Client: My target is the bacterial very short patch repair endonuclease: MSRSDIMRAVKRAHTGPEIIVRQAMHALGLRFRLHRRDLPGSPDIVLPRFRTVVFVHGCFWHRHPGCRYASTPKSRQKYWLPKFKGNVERDAKKEAQLRELGWRVLVIWECEARKPAELDERLRREFPGVGSARTPRHGA

The starting minibinder is: EESLEELFNKYLPSSELTMKAMNIADKTYDEKEKKGKDKEEADEAFLIKSTEDSMKLGLSKDVAALIAKAYLKEVNQ

How does it sit?

Consultant: Every structure and binding change here is a computational prediction, not an observation. The binder's Phe8, Thr18, Met19 and Met22, on helices 1 and 2, cover an aromatic patch formed by target Phe60, Trp61, Tyr69 and Trp80. Binder Ser15 hydrogen-bonds to target Glu110 and the backbone of Cys59 and Phe60. Binder Pro13 lies against target residues 14 to 16, binder Glu5 pairs with target Lys83, and helix 4 reaches target Arg76, Tyr79 and Trp80.

Client: What does the first step, Y11L/D26L/N76M, do?

Consultant: It is predicted to weaken binding greatly, leaving no reliable pose. Binder Asp26 normally hydrogen-bonds to target Ser75 and the Lys74 backbone. Leucine's side chain cannot, although the other mutations may also matter.

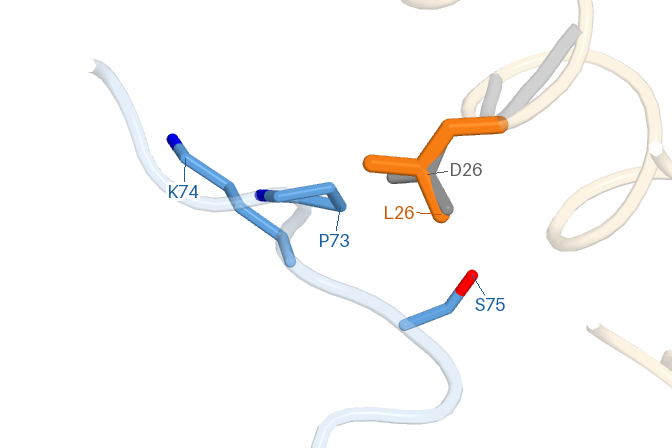
D26L is overlaid on the earlier pose near target Pro73, Lys74 and Ser75, with the old side chain gray, the new orange and the target blue. The close-ups each come from a single predicted structure, whose polar contacts are dashed; the discussion ignores those that don't recur across predictions.

Client: And P13L/S14Y/Q77Y?

Consultant: It scores far below the start, and its placement is uncertain. Binder Pro13 accepts a backbone hydrogen bond from target Arg114. Losing its rigid ring while enlarging its neighbor may distort that loop.

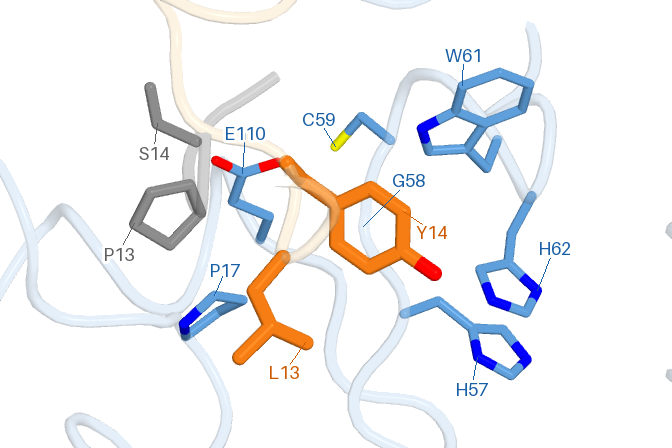
P13L/S14Y is laid onto the earlier pose near target Pro17, Trp61 and Glu110.

Client: What about S15A/L17I/T18R?

Consultant: Computed binding goes down sharply, without a dependable pose. Alanine lacks the hydrogen-bonding hydroxyl of binder Ser15, and arginine brings a long, charged side chain to target Phe60 and Trp61. Either could be costly.

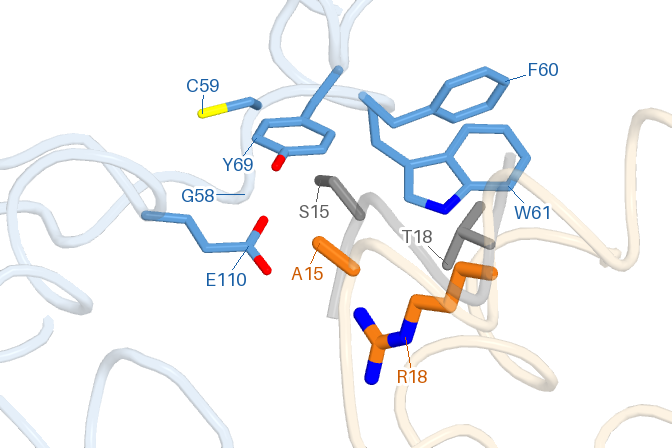
S15A/T18R is overlaid on the earlier pose beside target Phe60, Trp61 and Glu110.

Client: How does N9F/P13N/M22L fare?

Consultant: It is far inferior by the score and cannot be placed reliably. The binder's loop again loses its proline, and branched leucine may fit target Phe60, Trp61 and Trp80 less well than flexible methionine.

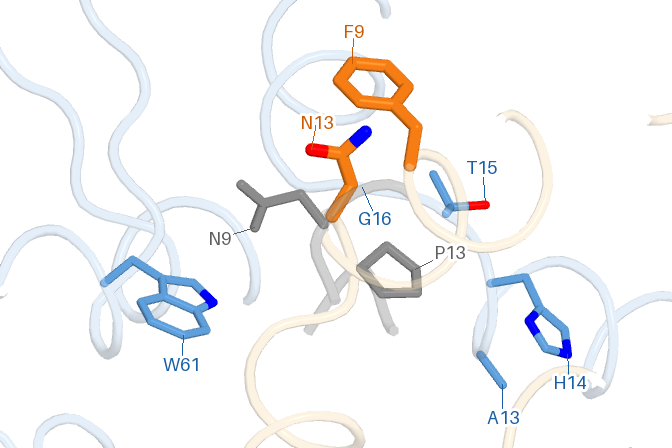
N9F/P13N appears on the earlier pose with target His14, Thr15 and Trp61.

Client: And E5Y/P13T?

Consultant: This pair is predicted to destabilize the complex severely, with no clear pose. Tyrosine cannot reproduce binder Glu5's salt bridge to target Lys83, but the proline changes too, so the causes are entangled.

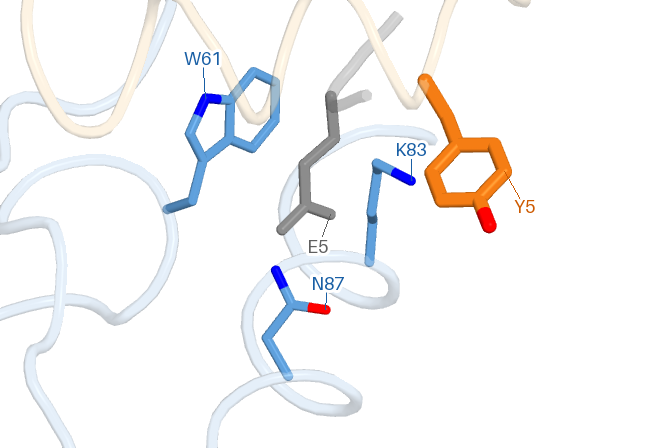
E5Y is laid onto the earlier pose beside target Trp61, Lys83 and Asn87.

Client: What happens with E5L/E16S/E74K?

Consultant: Computed binding goes far down, and the pose is unresolved. The three binder glutamates otherwise meet target Lys83, Tyr69 and Tyr79, respectively. Removing their negative charge and adding a lysine probably suits this lysine- and arginine-bearing surface poorly.

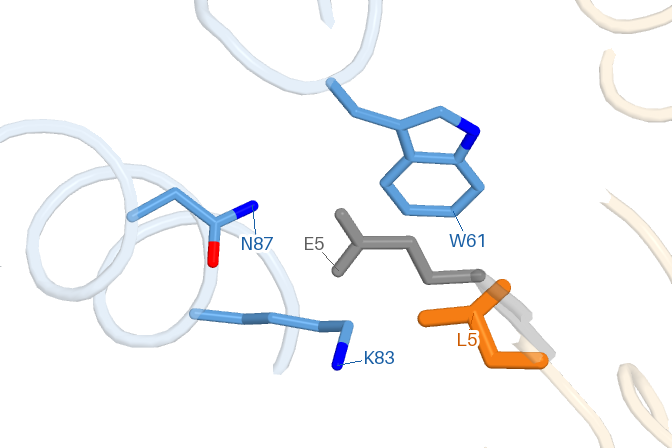
E5L is overlaid on the earlier pose near target Trp61, Lys83 and Asn87.

Client: And L4F/S15D?

Consultant: It scores far below the start, with no trustworthy placement. Aspartate could repel target Glu110 where serine hydrogen-bonds to it, while phenylalanine may crowd target Trp80.

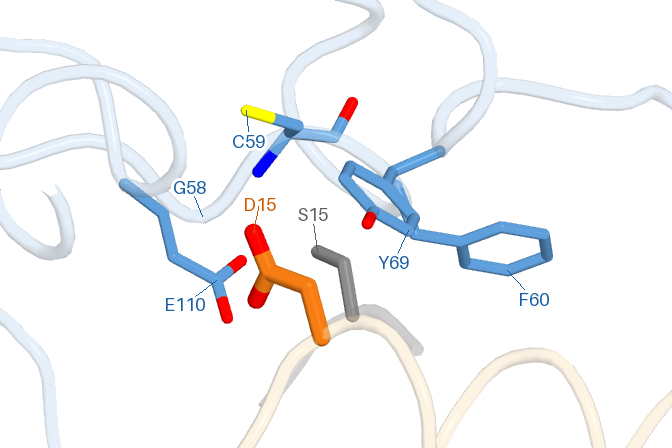
S15D appears on the earlier pose with target Cys59, Phe60 and Glu110.

Client: What does F8N/S15A/V75M do?

Consultant: It is predicted to weaken binding, so the start remains the running best. The binder sits differently: its residue 8 leaves target Trp61 for Ile20 and Arg114, and its residue 75 moves from target Arg76 and Trp80 to Lys83. Binder Ala15 touches only target Tyr69, without serine's hydrogen bonds.

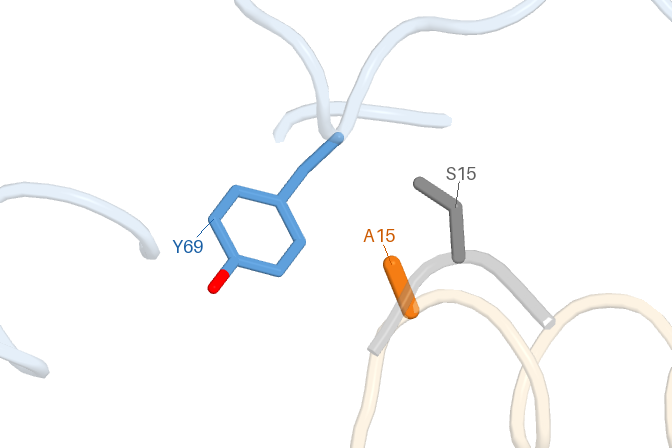
S15A is shown beside target Tyr69, with the old binder laid onto the new pose.

Client: How about K32M/E40K?

Consultant: Computed binding goes up, making this the running best. Neither position, on binder helices 2 and 3, contacts the target steadily before or after, and binder Leu4 loses its contact with target Trp80. The contacts do not explain the gain.

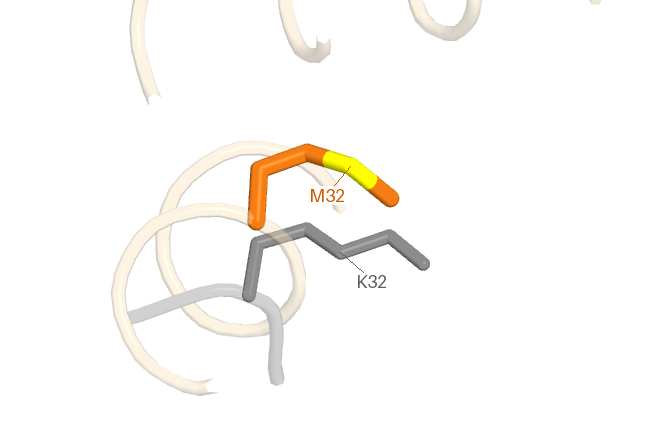
K32M is shown with no target residue close enough to draw.

Client: On that background, S15L/Y71Q?

Consultant: It is far inferior by the score, and no pose is convincing. Leucine puts hydrophobic bulk in binder Ser15's polar niche, and replacing binder Tyr71 may disturb its current hydrogen bond to target Arg76.

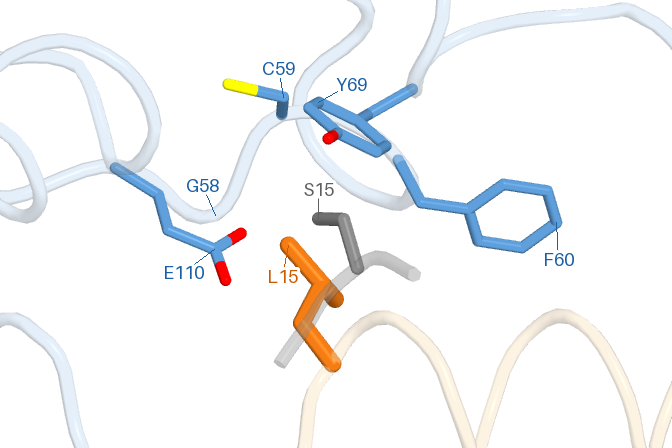
S15L is overlaid on the earlier pose near target Cys59, Phe60 and Glu110.

Client: And Y11Q/L17Q?

Consultant: It is predicted to destabilize the complex greatly, leaving the placement uncertain. Both original residues only graze target His14, so direct contacts explain little. Their hydrophobic bulk may support the binder's own fold.

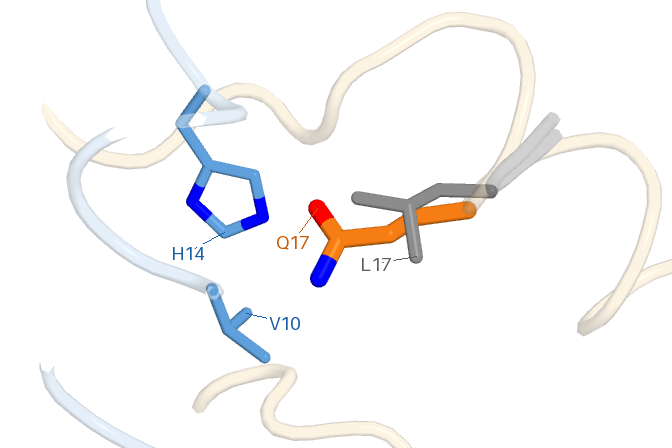
L17Q is laid onto the earlier pose beside target Val10 and His14.

Client: What about E5L/S15R?

Consultant: It scores far below the running best and has no reliable pose. Leucine cannot pair with target Lys83, and arginine is probably too large for serine's niche, despite the opposite charge of target Glu110.

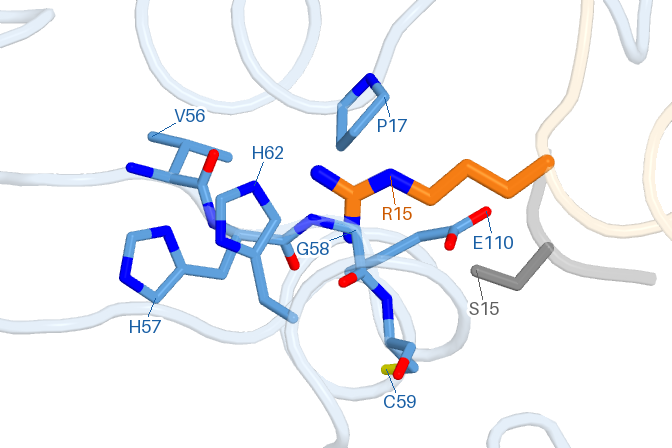
S15R appears on the earlier pose with target Cys59, His62 and Glu110.

Client: How does L12I/S50N fare?

Consultant: It is predicted to strengthen binding, and both mutations carry forward. In the binder's loop, Ile12 touches target His14 more lightly than leucine does, while position 50 on helix 3 still makes no steady contact. Binder Ser15 also loses its packing against target Tyr69, so the interface offers no clear reason.

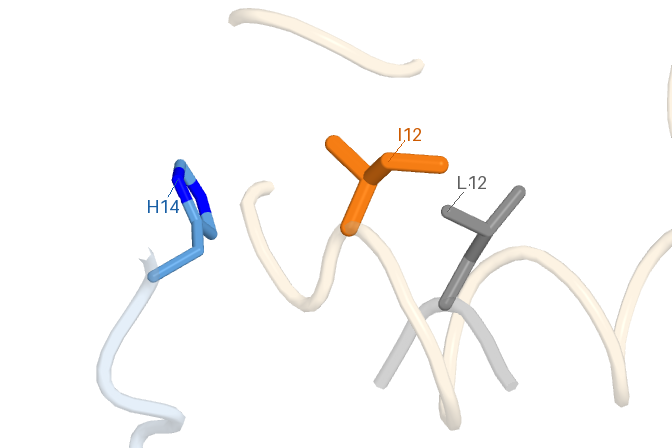
L12I is shown beside target His14.

Client: And T18I/A42V/S54N?

Consultant: It scores above the running best and replaces it. Binder Ile18 keeps threonine's contacts with target Phe60 and Trp61, and its similarly branched but wholly nonpolar side chain plausibly suits those rings better. Binder Asp26 and Asn76 gain hydrogen bonds to target Ser75 and Arg76, respectively, while some contacts go, including binder Met22's with target Phe60. The two helix 3 mutations make no steady target contact but could share the credit.

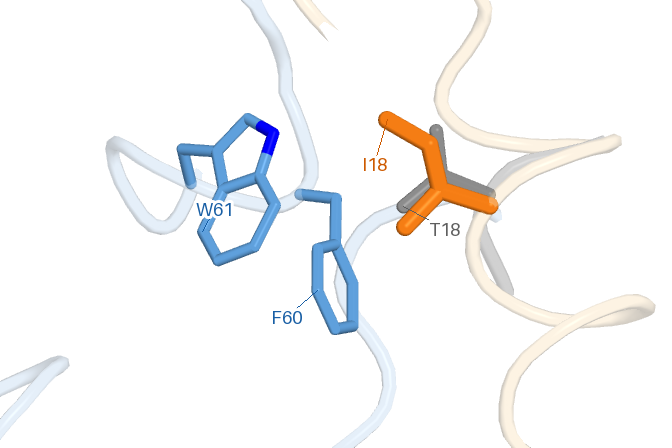
T18I is shown with target Phe60 and Trp61.

Client: What does F8V/S15L/E16L do?

Consultant: Computed binding goes down steeply. Binder Val8 and Leu16 still meet target Trp61 and Tyr69, respectively. Binder Leu15 keeps a backbone hydrogen bond to target Glu110, but serine's side-chain bonds to target Cys59, Phe60 and Glu110 vanish, a likely contributor.

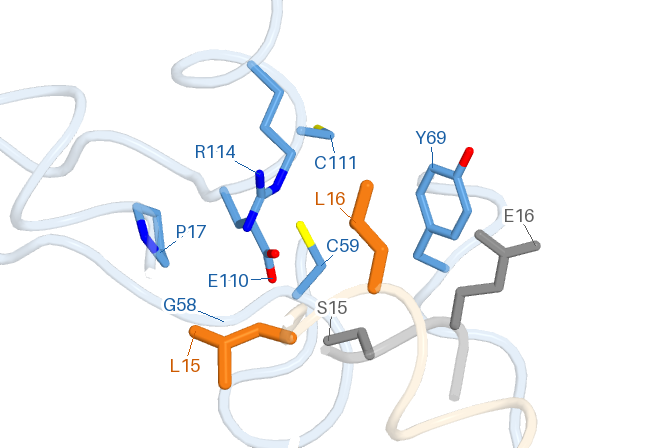
S15L/E16L is shown near target Gly58, Tyr69 and Glu110.

Client: And E5F/G58M?

Consultant: This step is predicted to weaken binding greatly. Binder Phe5 still touches target Trp61 but forfeits the Lys83 salt bridge. Binder Met58 reaches target Met7 and Val10, yet binder Asp26 and Asp30 lose their salt bridges to target Arg76. The added nonpolar contact apparently cannot compensate.

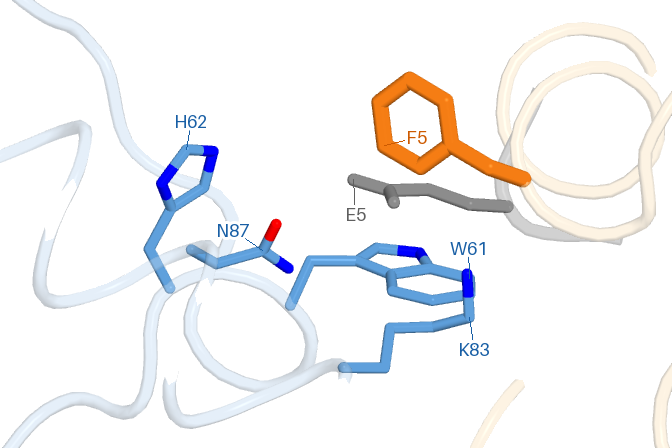
E5F is shown beside target Trp61, His62, Lys83 and Asn87.

Client: Which design is best overall?

Consultant: The one carrying L12I/T18I/K32M/E40K/A42V/S50N/S54N, which scores far above the start and has a confidently predicted interface: EESLEELFNKYIPSSELIMKAMNIADKTYDEMEKKGKDKKEVDEAFLIKNTEDNMKLGLSKDVAALIAKAYLKEVNQ

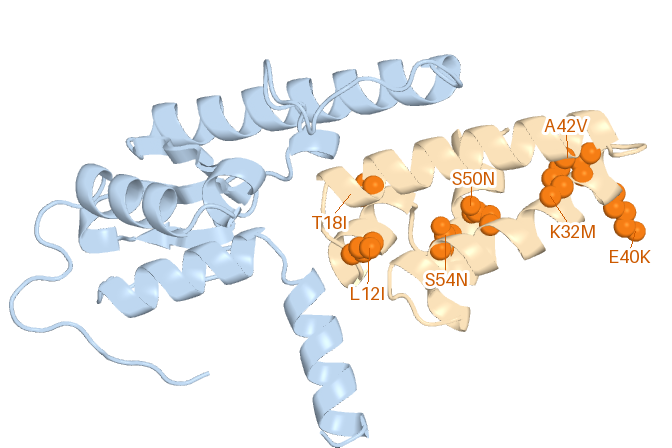
The final complex shows the target in pale blue and the binder in pale orange, with side chains that differ from the start as orange spheres.

Client: So what does this target want from a binder?

Consultant: The predictions favor a nonpolar center, with binder Phe8, Ile18, Met19 and Met22 covering target Phe60, Trp61, Tyr69 and Trp80. Beside it, they favor proline at binder position 13 and a small, hydrogen-bonding serine at 15. Around the edge, they favor acids: binder Glu5 facing target Lys83, binder Asp26 and Asp30 facing target Arg76, and binder Glu74 facing target Tyr79.

They argue against trading those polar contacts for hydrophobic bulk. Every variant replacing binder Glu5, Pro13 or Ser15 scores lower, though always alongside other mutations. The predicted gains come from keeping those residues, making conservative changes at the interface and varying positions away from it.